Biochemist: The target is an exosome protein from a Nitrososphaerales archaeon: MNFSSIEITWLVHATENGDRIVKNLVELFLLSKDSIESYDLKGHFGNPILFHRARLTGDEADKFVYSLFSSLSDTNKKVLNLELSKYLDEHGALYIRIDKQSLCEGKVGMSEVDTIRIRLKPRSGLKPHKKLEYYRRLLS

The starting nanobody, numbered sequentially along its chain, is: QVQLQESGGGLVQAGGSLRLSCAASGNTFGIYYMGWYRQAPGKEREFVAGIIRGVTFYADSVKGRFTISRDNAKNTVYLQMNSLKPEDTAVYYCAALKQGLVGSYWGQGTQVTVSS

Computed backbone of the complex, before any changes:
């Protein structure tokens, strides 16, 4: 409702269980497998690397947002709330990064490296302070 | 350590109604999502309806016919299925998610059969 789109991206390296990552994302965030596009990156000098992207709008975006913010621990939500400006781009889009290794181990955690990258793009026309108010309500 | 038990399935004529129940027991603290899925023979399990902290979501195929609700006091979620069609015939499964953990808890399923 308050988001025009949600974009979710991740890489799968040859040493990772890509099917487990997809299964866990689908179950955790209520994703449709049909929303996931996959691109085989050229790996001439090594193991193949897969790039995955899902773009959600409408009801699917709303469902994802509620699931994402409900799945985060109270500690993670507190960190995001206290440091919110660090997770915003110049247009007020919110970036959340979920740790891939934690996900494979059955836990929801945030990290800065080798992550599931989530970009939440707010609907056009919202003033910056309204975007912040909305994000803080999701985090409360 | 969450156990889910579905009930309320059965045989019903097309156009009829059924109400499914799913009771959660065990360590239920932190459950934020409960939902219904179904699997017809030879098909993959598909999403039907879900509820996240009072907000409801439906598959397009059941919108306007099915209603999900939750009784927090009983840790129970319900699926009211109206205007049933033969295409709704499936085993219906309940699922739940807990805060901070990956992976769904699943019930054993309840059969719904809609005759024409």
């Amino acid at each position: 409702m308050n988001f025009s789109s949600i974009e979710i991206t991740w890489l799968v390296h040859a040493t990772e269980n890509g099917d487990r990552i997809v299964k866990n994302l689908v179950e955790l965030f209520l994703l449709s497998k049909d929303s996931i596009e996959s691109y085989d990156l050229k790996g001439h000098f090594g193991n193949p690397i897969l790039f995955h992207r899902a773009r959600l709008t409408g009801d699917e975006a709303d469902k994802f947002v509620y699931s994402l913010f409900s799945s985060l621990s109270d500690t993670n939500k507190k960190v995001l709330n206290l440091e919110l400006s660090k997770y915003l781009d110049e247009h007020g889009a919110l970036y959340i990064r979920i740790d891939k290794q934690s996900l494979c181990e059955g836990k929801v955690g945030m990290s800065e490296v080798d992550t599931i990258r989530i970009r939440l793009k707010p609907r056009s026309g919202l003033k910056p302070h309204k975007k912040l108010e909305y994000y803080r309500r999701l985090l409360s | 350590q969450v156990q889910l038990q579905e009930s309320g399935g059965g045989l019903v004529q097309a156009g009829g109604s059924l109400r499914l129940s799913c009771a959660a027991s065990g360590n239920t603290f932190g459950i934020y999502y409960m939902g219904w899925y179904r699997q017809a023979p030879g098909k993959e399990r598909e999403f039907v309806a879900g509820i996240i902290r009072g907000v409801t979501f439906y598959a397009d195929s059941v919108k306007g016919r099915f209603t999900i609700s939750r009784d927090n006091a009983k840790n129970t979620v319900y699926l009211q299925m109206n205007s049933l069609k033969p295409e709704d015939t499936a085993v219906y499964y309940c699922a739940a998610l807990k805060q901070g953990l990956v992976g769904s808890y699943w019930g054993q399923g309840t059969q719904v059969t809609v005759s024409s």

Structural biologist: All structures and binding effects here are computed predictions, not experimental measurements.

Biochemist: The first round combines F57T in CDR2 with G103T and S104T in CDR3. What happens?

Structural biologist: A large predicted loss, with no reliable binding pose. Binder Phe57 rests against target Asp62, Lys63 and Tyr66, a surface the smaller threonine may cover poorly. The other two positions only graze target Glu27, but blame can't be assigned.

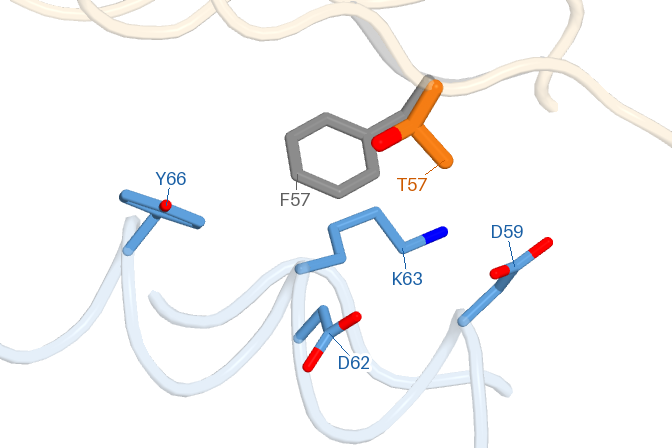
F57T is overlaid on the earlier pose beside target Asp62, Lys63 and Tyr66, with the old side chain gray, the new orange and the target blue. Only one of the repeated predictions is pictured each time, with dashes for its possible hydrogen bonds; some don't hold up in repeat predictions, and the text doesn't count them.

Biochemist: What about L97F, G100R and L101I, all in CDR3?

Structural biologist: Predicted binding is much weaker, and the placement uncertain. Originally, binder Leu97 contacts target Leu28, Leu101 sits lightly nearby, and Gly100 makes backbone hydrogen bonds with target Ser71 and Val108. Extra bulk or branching might disturb that arrangement.

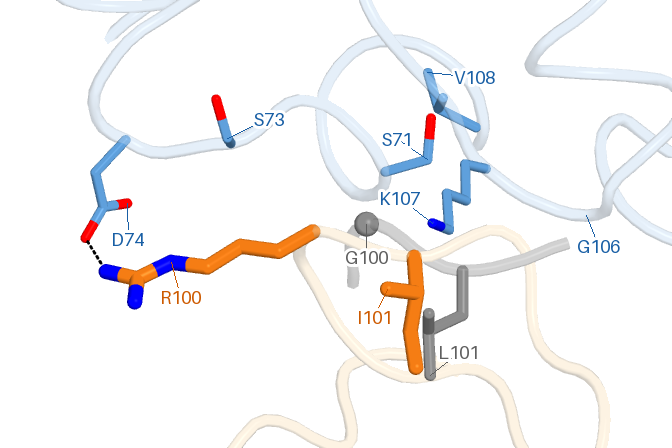
G100R and L101I are shown near target Ser71, Lys107 and Val108.

Biochemist: And M34I in CDR1?

Structural biologist: A predicted gain, making this the running best. Neither side chain consistently touches the target, so contacts don't explain it. Position 34 usually faces a nanobody's core, where isoleucine might help support the loop.

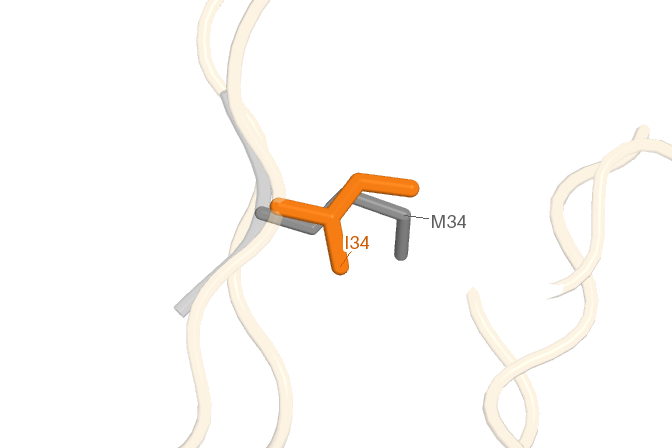
M34I is shown with no target residue close enough to draw.

Biochemist: How does G100E fare on that background?

Structural biologist: It is predicted to bind far worse. The model can't settle on a pose, leaving the fate of the backbone bonds to target Ser71 and Val108 unknown.

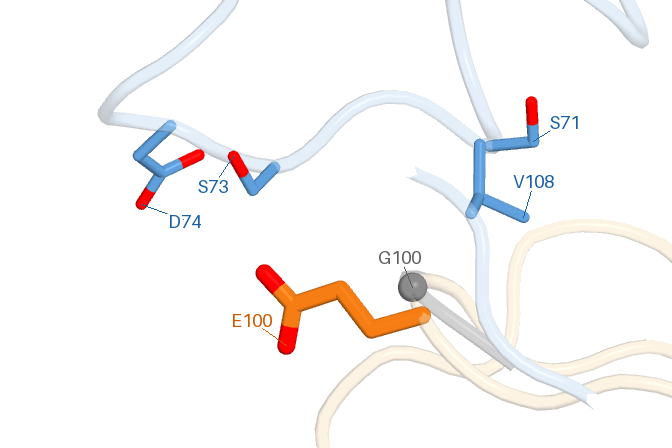
G100E is overlaid on the earlier pose near target Ser71, Ser73 and Val108.

Biochemist: Suppose G100E comes with T28I and Q99R?

Structural biologist: Predicted binding is reduced. Binder Glu100 keeps those backbone bonds and leans on target Ser73, so glutamate can fit. Binder Gln99 hydrogen-bonds to target Asp74 and the Leu72 backbone; arginine instead forms a salt bridge with Asp74 but approaches the target's positive Lys77. Binder position 28, in CDR1, stays off the interface.

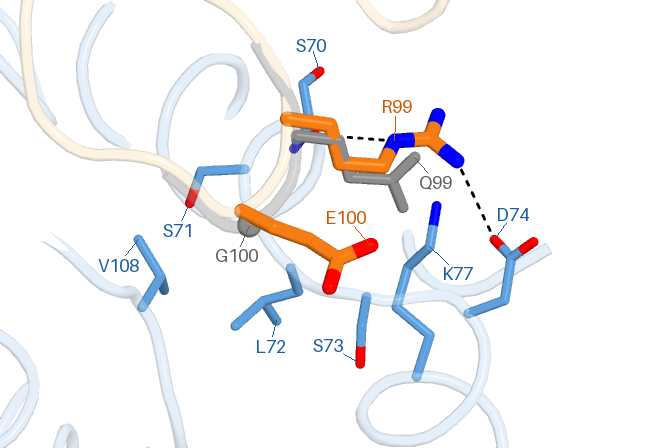
Q99R and G100E are shown near target Ser73, Asp74 and Lys77.

Biochemist: What do F57M, L101G and V102I do?

Structural biologist: The predicted effect is strongly negative, with no dependable pose. Binder Val102 nestles among target Asn24, Leu28, Gly106 and Lys107, bonding backbone to backbone with Gly106. Isoleucine may crowd that spot, though losing the Phe57 ring or loosening CDR3 with glycine could also matter.

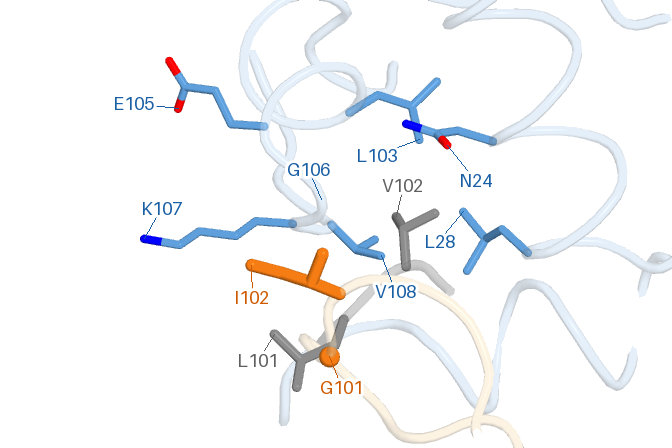
V102I and L101G are overlaid on the earlier pose near target Asn24, Leu28 and Gly106.

Biochemist: Next come R53E and V55P in CDR2, with G100L.

Structural biologist: Predicted binding falls sharply, and the pose is unresolved. Replacing binder Arg53 should relieve repulsion from target Lys77. However, proline could distort the loop where binder Val55 meets target Tyr66, and leucine alters the backbone-bonding position 100.

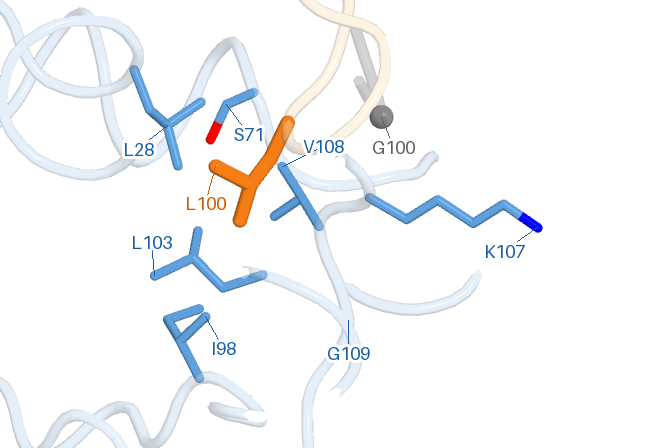
G100L is overlaid on the earlier pose near target Ser71 and Val108.

Biochemist: What does Q99R do alone?

Structural biologist: It brings a large predicted loss, without a trustworthy pose. Glutamine's hydrogen bonds to target Leu72 and Asp74 seem hard to replace in this background.

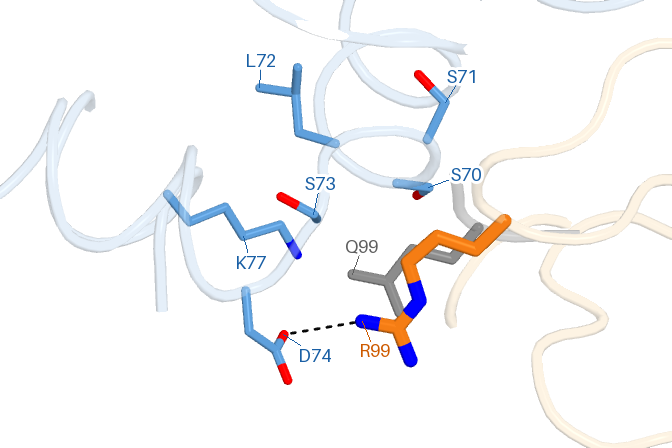
Q99R is shown near target Leu72, Asp74 and Lys77.

Biochemist: And Q99R paired with Y33N in CDR1?

Structural biologist: That too is predicted to bind far worse, with no clear placement. Binder Tyr33, which lies against target Leu30, is gone, but Q99R suffers without that swap, so we learn little about asparagine.

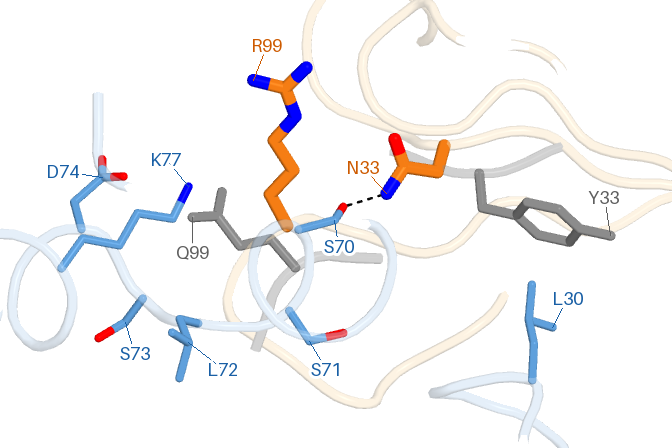
Q99R and Y33N are shown with target Leu30, Asp74 and Lys77.

Biochemist: How about Y32F in CDR1 with G103L?

Structural biologist: Predicted binding is greatly reduced, and no convincing pose emerges. Binder Tyr32 sits against target Ser70 and Ser71, polar neighbours that may prefer its hydroxyl. Alternatively, leucine may fit poorly near target Glu27.

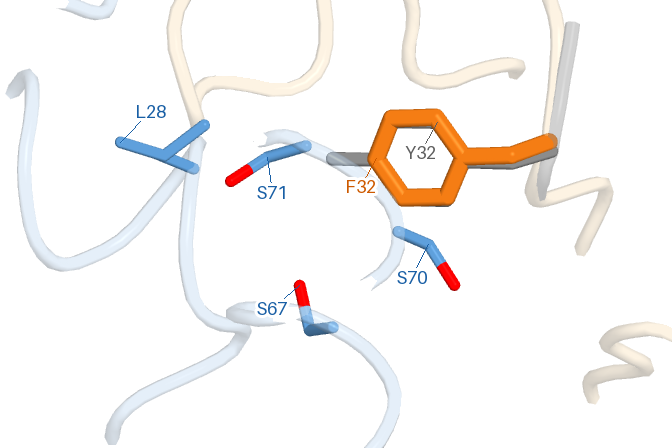
Y32F is overlaid on the earlier pose near target Ser70 and Ser71.

Biochemist: What happens when Y33N joins G100E?

Structural biologist: A large predicted gain, and both swaps enter the running best. The pose shifts. Where binder Tyr33 touched target Leu30, Asn33 lies against Tyr66 and hydrogen-bonds to Ser70. Binder Glu100 retains the backbone bonds and adds contact with target Ser73.

Binder Phe47 now meets target Lys63 and Tyr66, and the binder's Gly35 backbone bonds to Tyr66, while binder Tyr32 leaves target Ser70 and Ser71. Since G100E alone is unfavorable, Y33N makes the difference here, perhaps because a smaller polar residue lets the nanobody reseat.

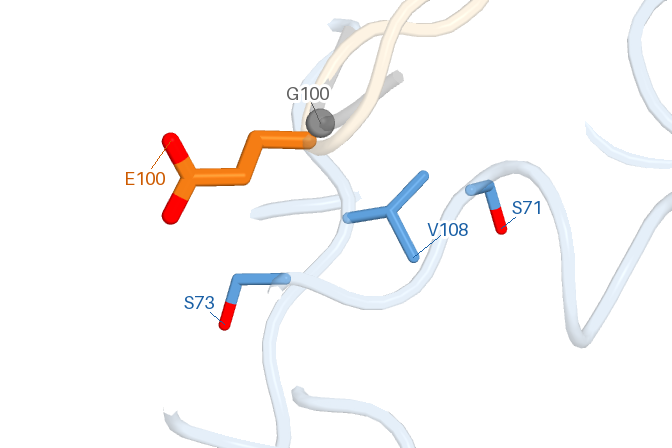
G100E is shown beside target Ser71, Ser73 and Val108.

Biochemist: From there, what about I51V, I52L and R53Q in CDR2?

Structural biologist: Predicted binding is much weaker. Binder position 51 still skims target Tyr66, and position 53 still touches target Ser140. Leucine at 52 keeps target Tyr66 and Phe69 but loses Ser70. Isoleucine's shape may fit better, though that modest change hardly explains so large a drop.

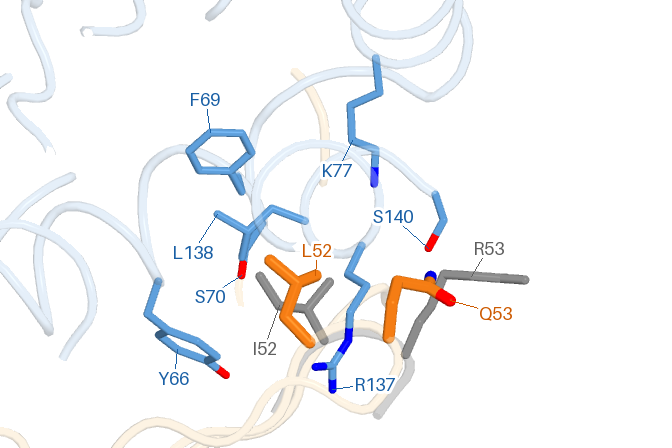
I52L and R53Q are shown near target Tyr66, Phe69 and Ser140.

Biochemist: And G54E, Q99R and S104R together?

Structural biologist: Predicted binding is improved, and all three join the running best. Binder Glu54 forms a salt bridge with target Arg137, which glycine only brushed. Binder Arg99 trades glutamine's hydrogen bonds for a salt bridge with target Asp74.

Binder position 104, previously out of contact, now reaches target Leu30 and hydrogen-bonds to Ser67 and the backbones of Glu27 and Leu28. Matched charges and longer reach plausibly help, but no swap earns individual credit.

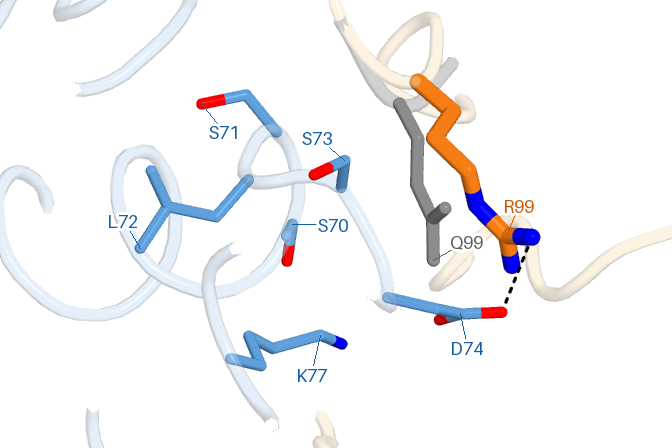
Q99R is shown near target Asp74 and Lys77.

Biochemist: What follows from E54D, V55G and E100G?

Structural biologist: A large predicted loss. The shorter binder Asp54 gives up target Arg137 and hydrogen-bonds to Ser140 instead. Glycine at 55 abandons valine's contacts with target Tyr134, Arg137 and Leu138. Binder Gly100 no longer holds the target, even through its backbone. Any of these could contribute.

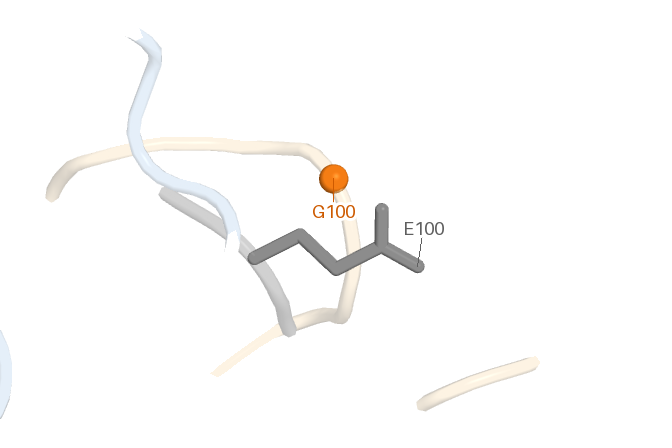
E100G is shown with the old binder overlaid on the new pose and no target residue close enough to draw.

Biochemist: How does R53L compare?

Structural biologist: Predicted binding is essentially unchanged, so the running best keeps arginine. Leucine loses the hydrogen bond to target Ser140 and only grazes it, suggesting that this bond contributes little.

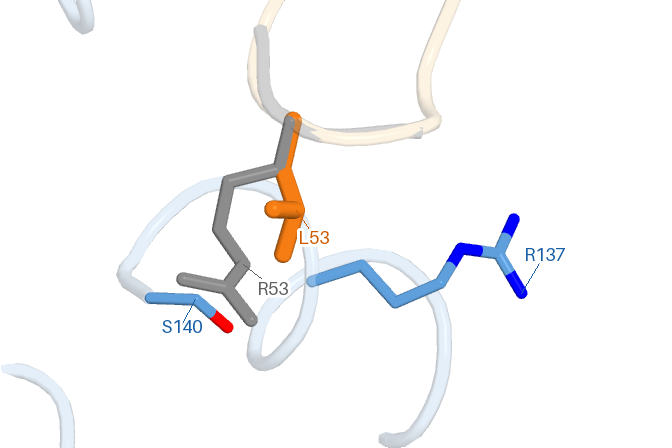
R53L is shown near target Arg137 and Ser140.

Biochemist: And G103N?

Structural biologist: The predicted effect is strongly negative, leaving the pose undetermined. Binder Gly103 makes only slight contact with target Glu27. With threonine and leucine also appearing in large predicted losses, the loop may need glycine's small size or backbone freedom.

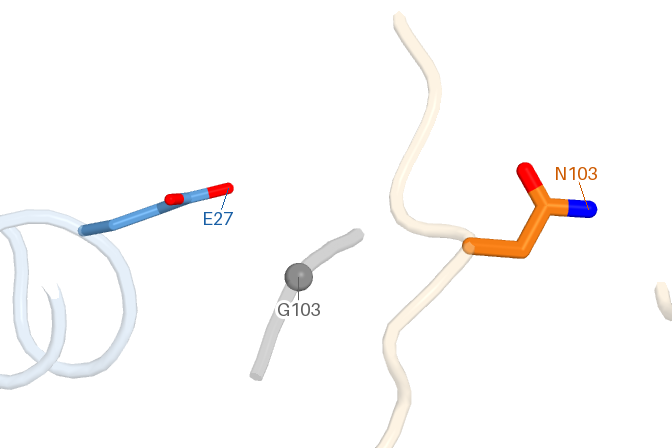
G103N is overlaid on the earlier pose near target Glu27.

Biochemist: What about E54D, E100D and L101F?

Structural biologist: That variant is predicted to bind far worse and has no credible pose. The shorter aspartates may fall short of target Arg137 and Ser73, while phenylalanine could crowd the spot where binder Leu101 meets target Lys107.

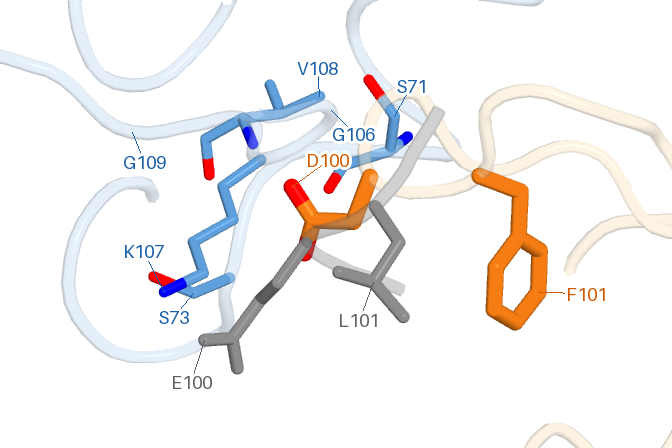
E100D and L101F are overlaid on the earlier pose near target Ser73, Lys107 and Val108.

Biochemist: Which design comes out best overall?

Structural biologist: The one carrying Y33N, M34I, G54E, Q99R, G100E and S104R. Its interface is confidently modelled, and it is predicted to bind far better than the start: QVQLQESGGGLVQAGGSLRLSCAASGNTFGIYNIGWYRQAPGKEREFVAGIIREVTFYADSVKGRFTISRDNAKNTVYLQMNSLKPEDTAVYYCAALKRELVGRYWGQGTQVTVSS

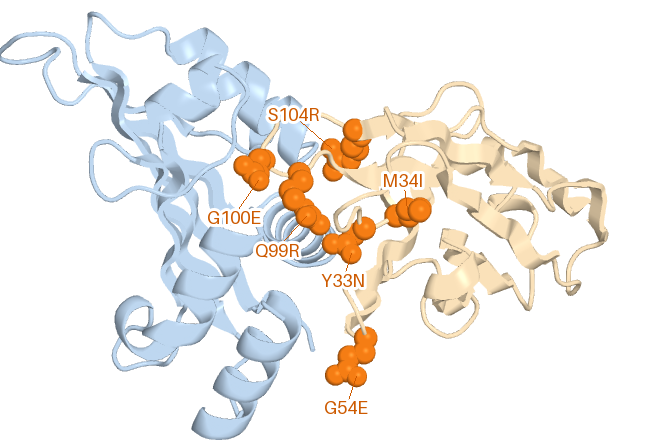
The final complex has the target pale blue, the binder pale orange and the side chains that differ from the start as orange spheres.

Biochemist: So what does this target want from a binder?

Structural biologist: The predictions favor hydrophobic binder residues Phe47, Ile52 and Phe57 around target Tyr66, Val55 against target Tyr134 and Leu138, and small, polar Asn33 bonding to target Ser70. Ile34 seems to help indirectly.

In CDR3, they favor Glu100 and Val102 making backbone bonds to target Ser71, Val108 and Gly106. Long charged side chains work as a set: binder Glu54 facing target Arg137, Arg99 facing target Asp74, and Arg104 reaching the target backbone at Glu27 and Leu28. Binder position 53 tolerates leucine.

The predictions argue against replacing binder Gly103 and, less certainly, against shortening the glutamates or shrinking Val55 or Phe57. Glu100 and Arg99 are each unfavorable when introduced alone into the earlier pose, so they should be kept with their accompanying swaps.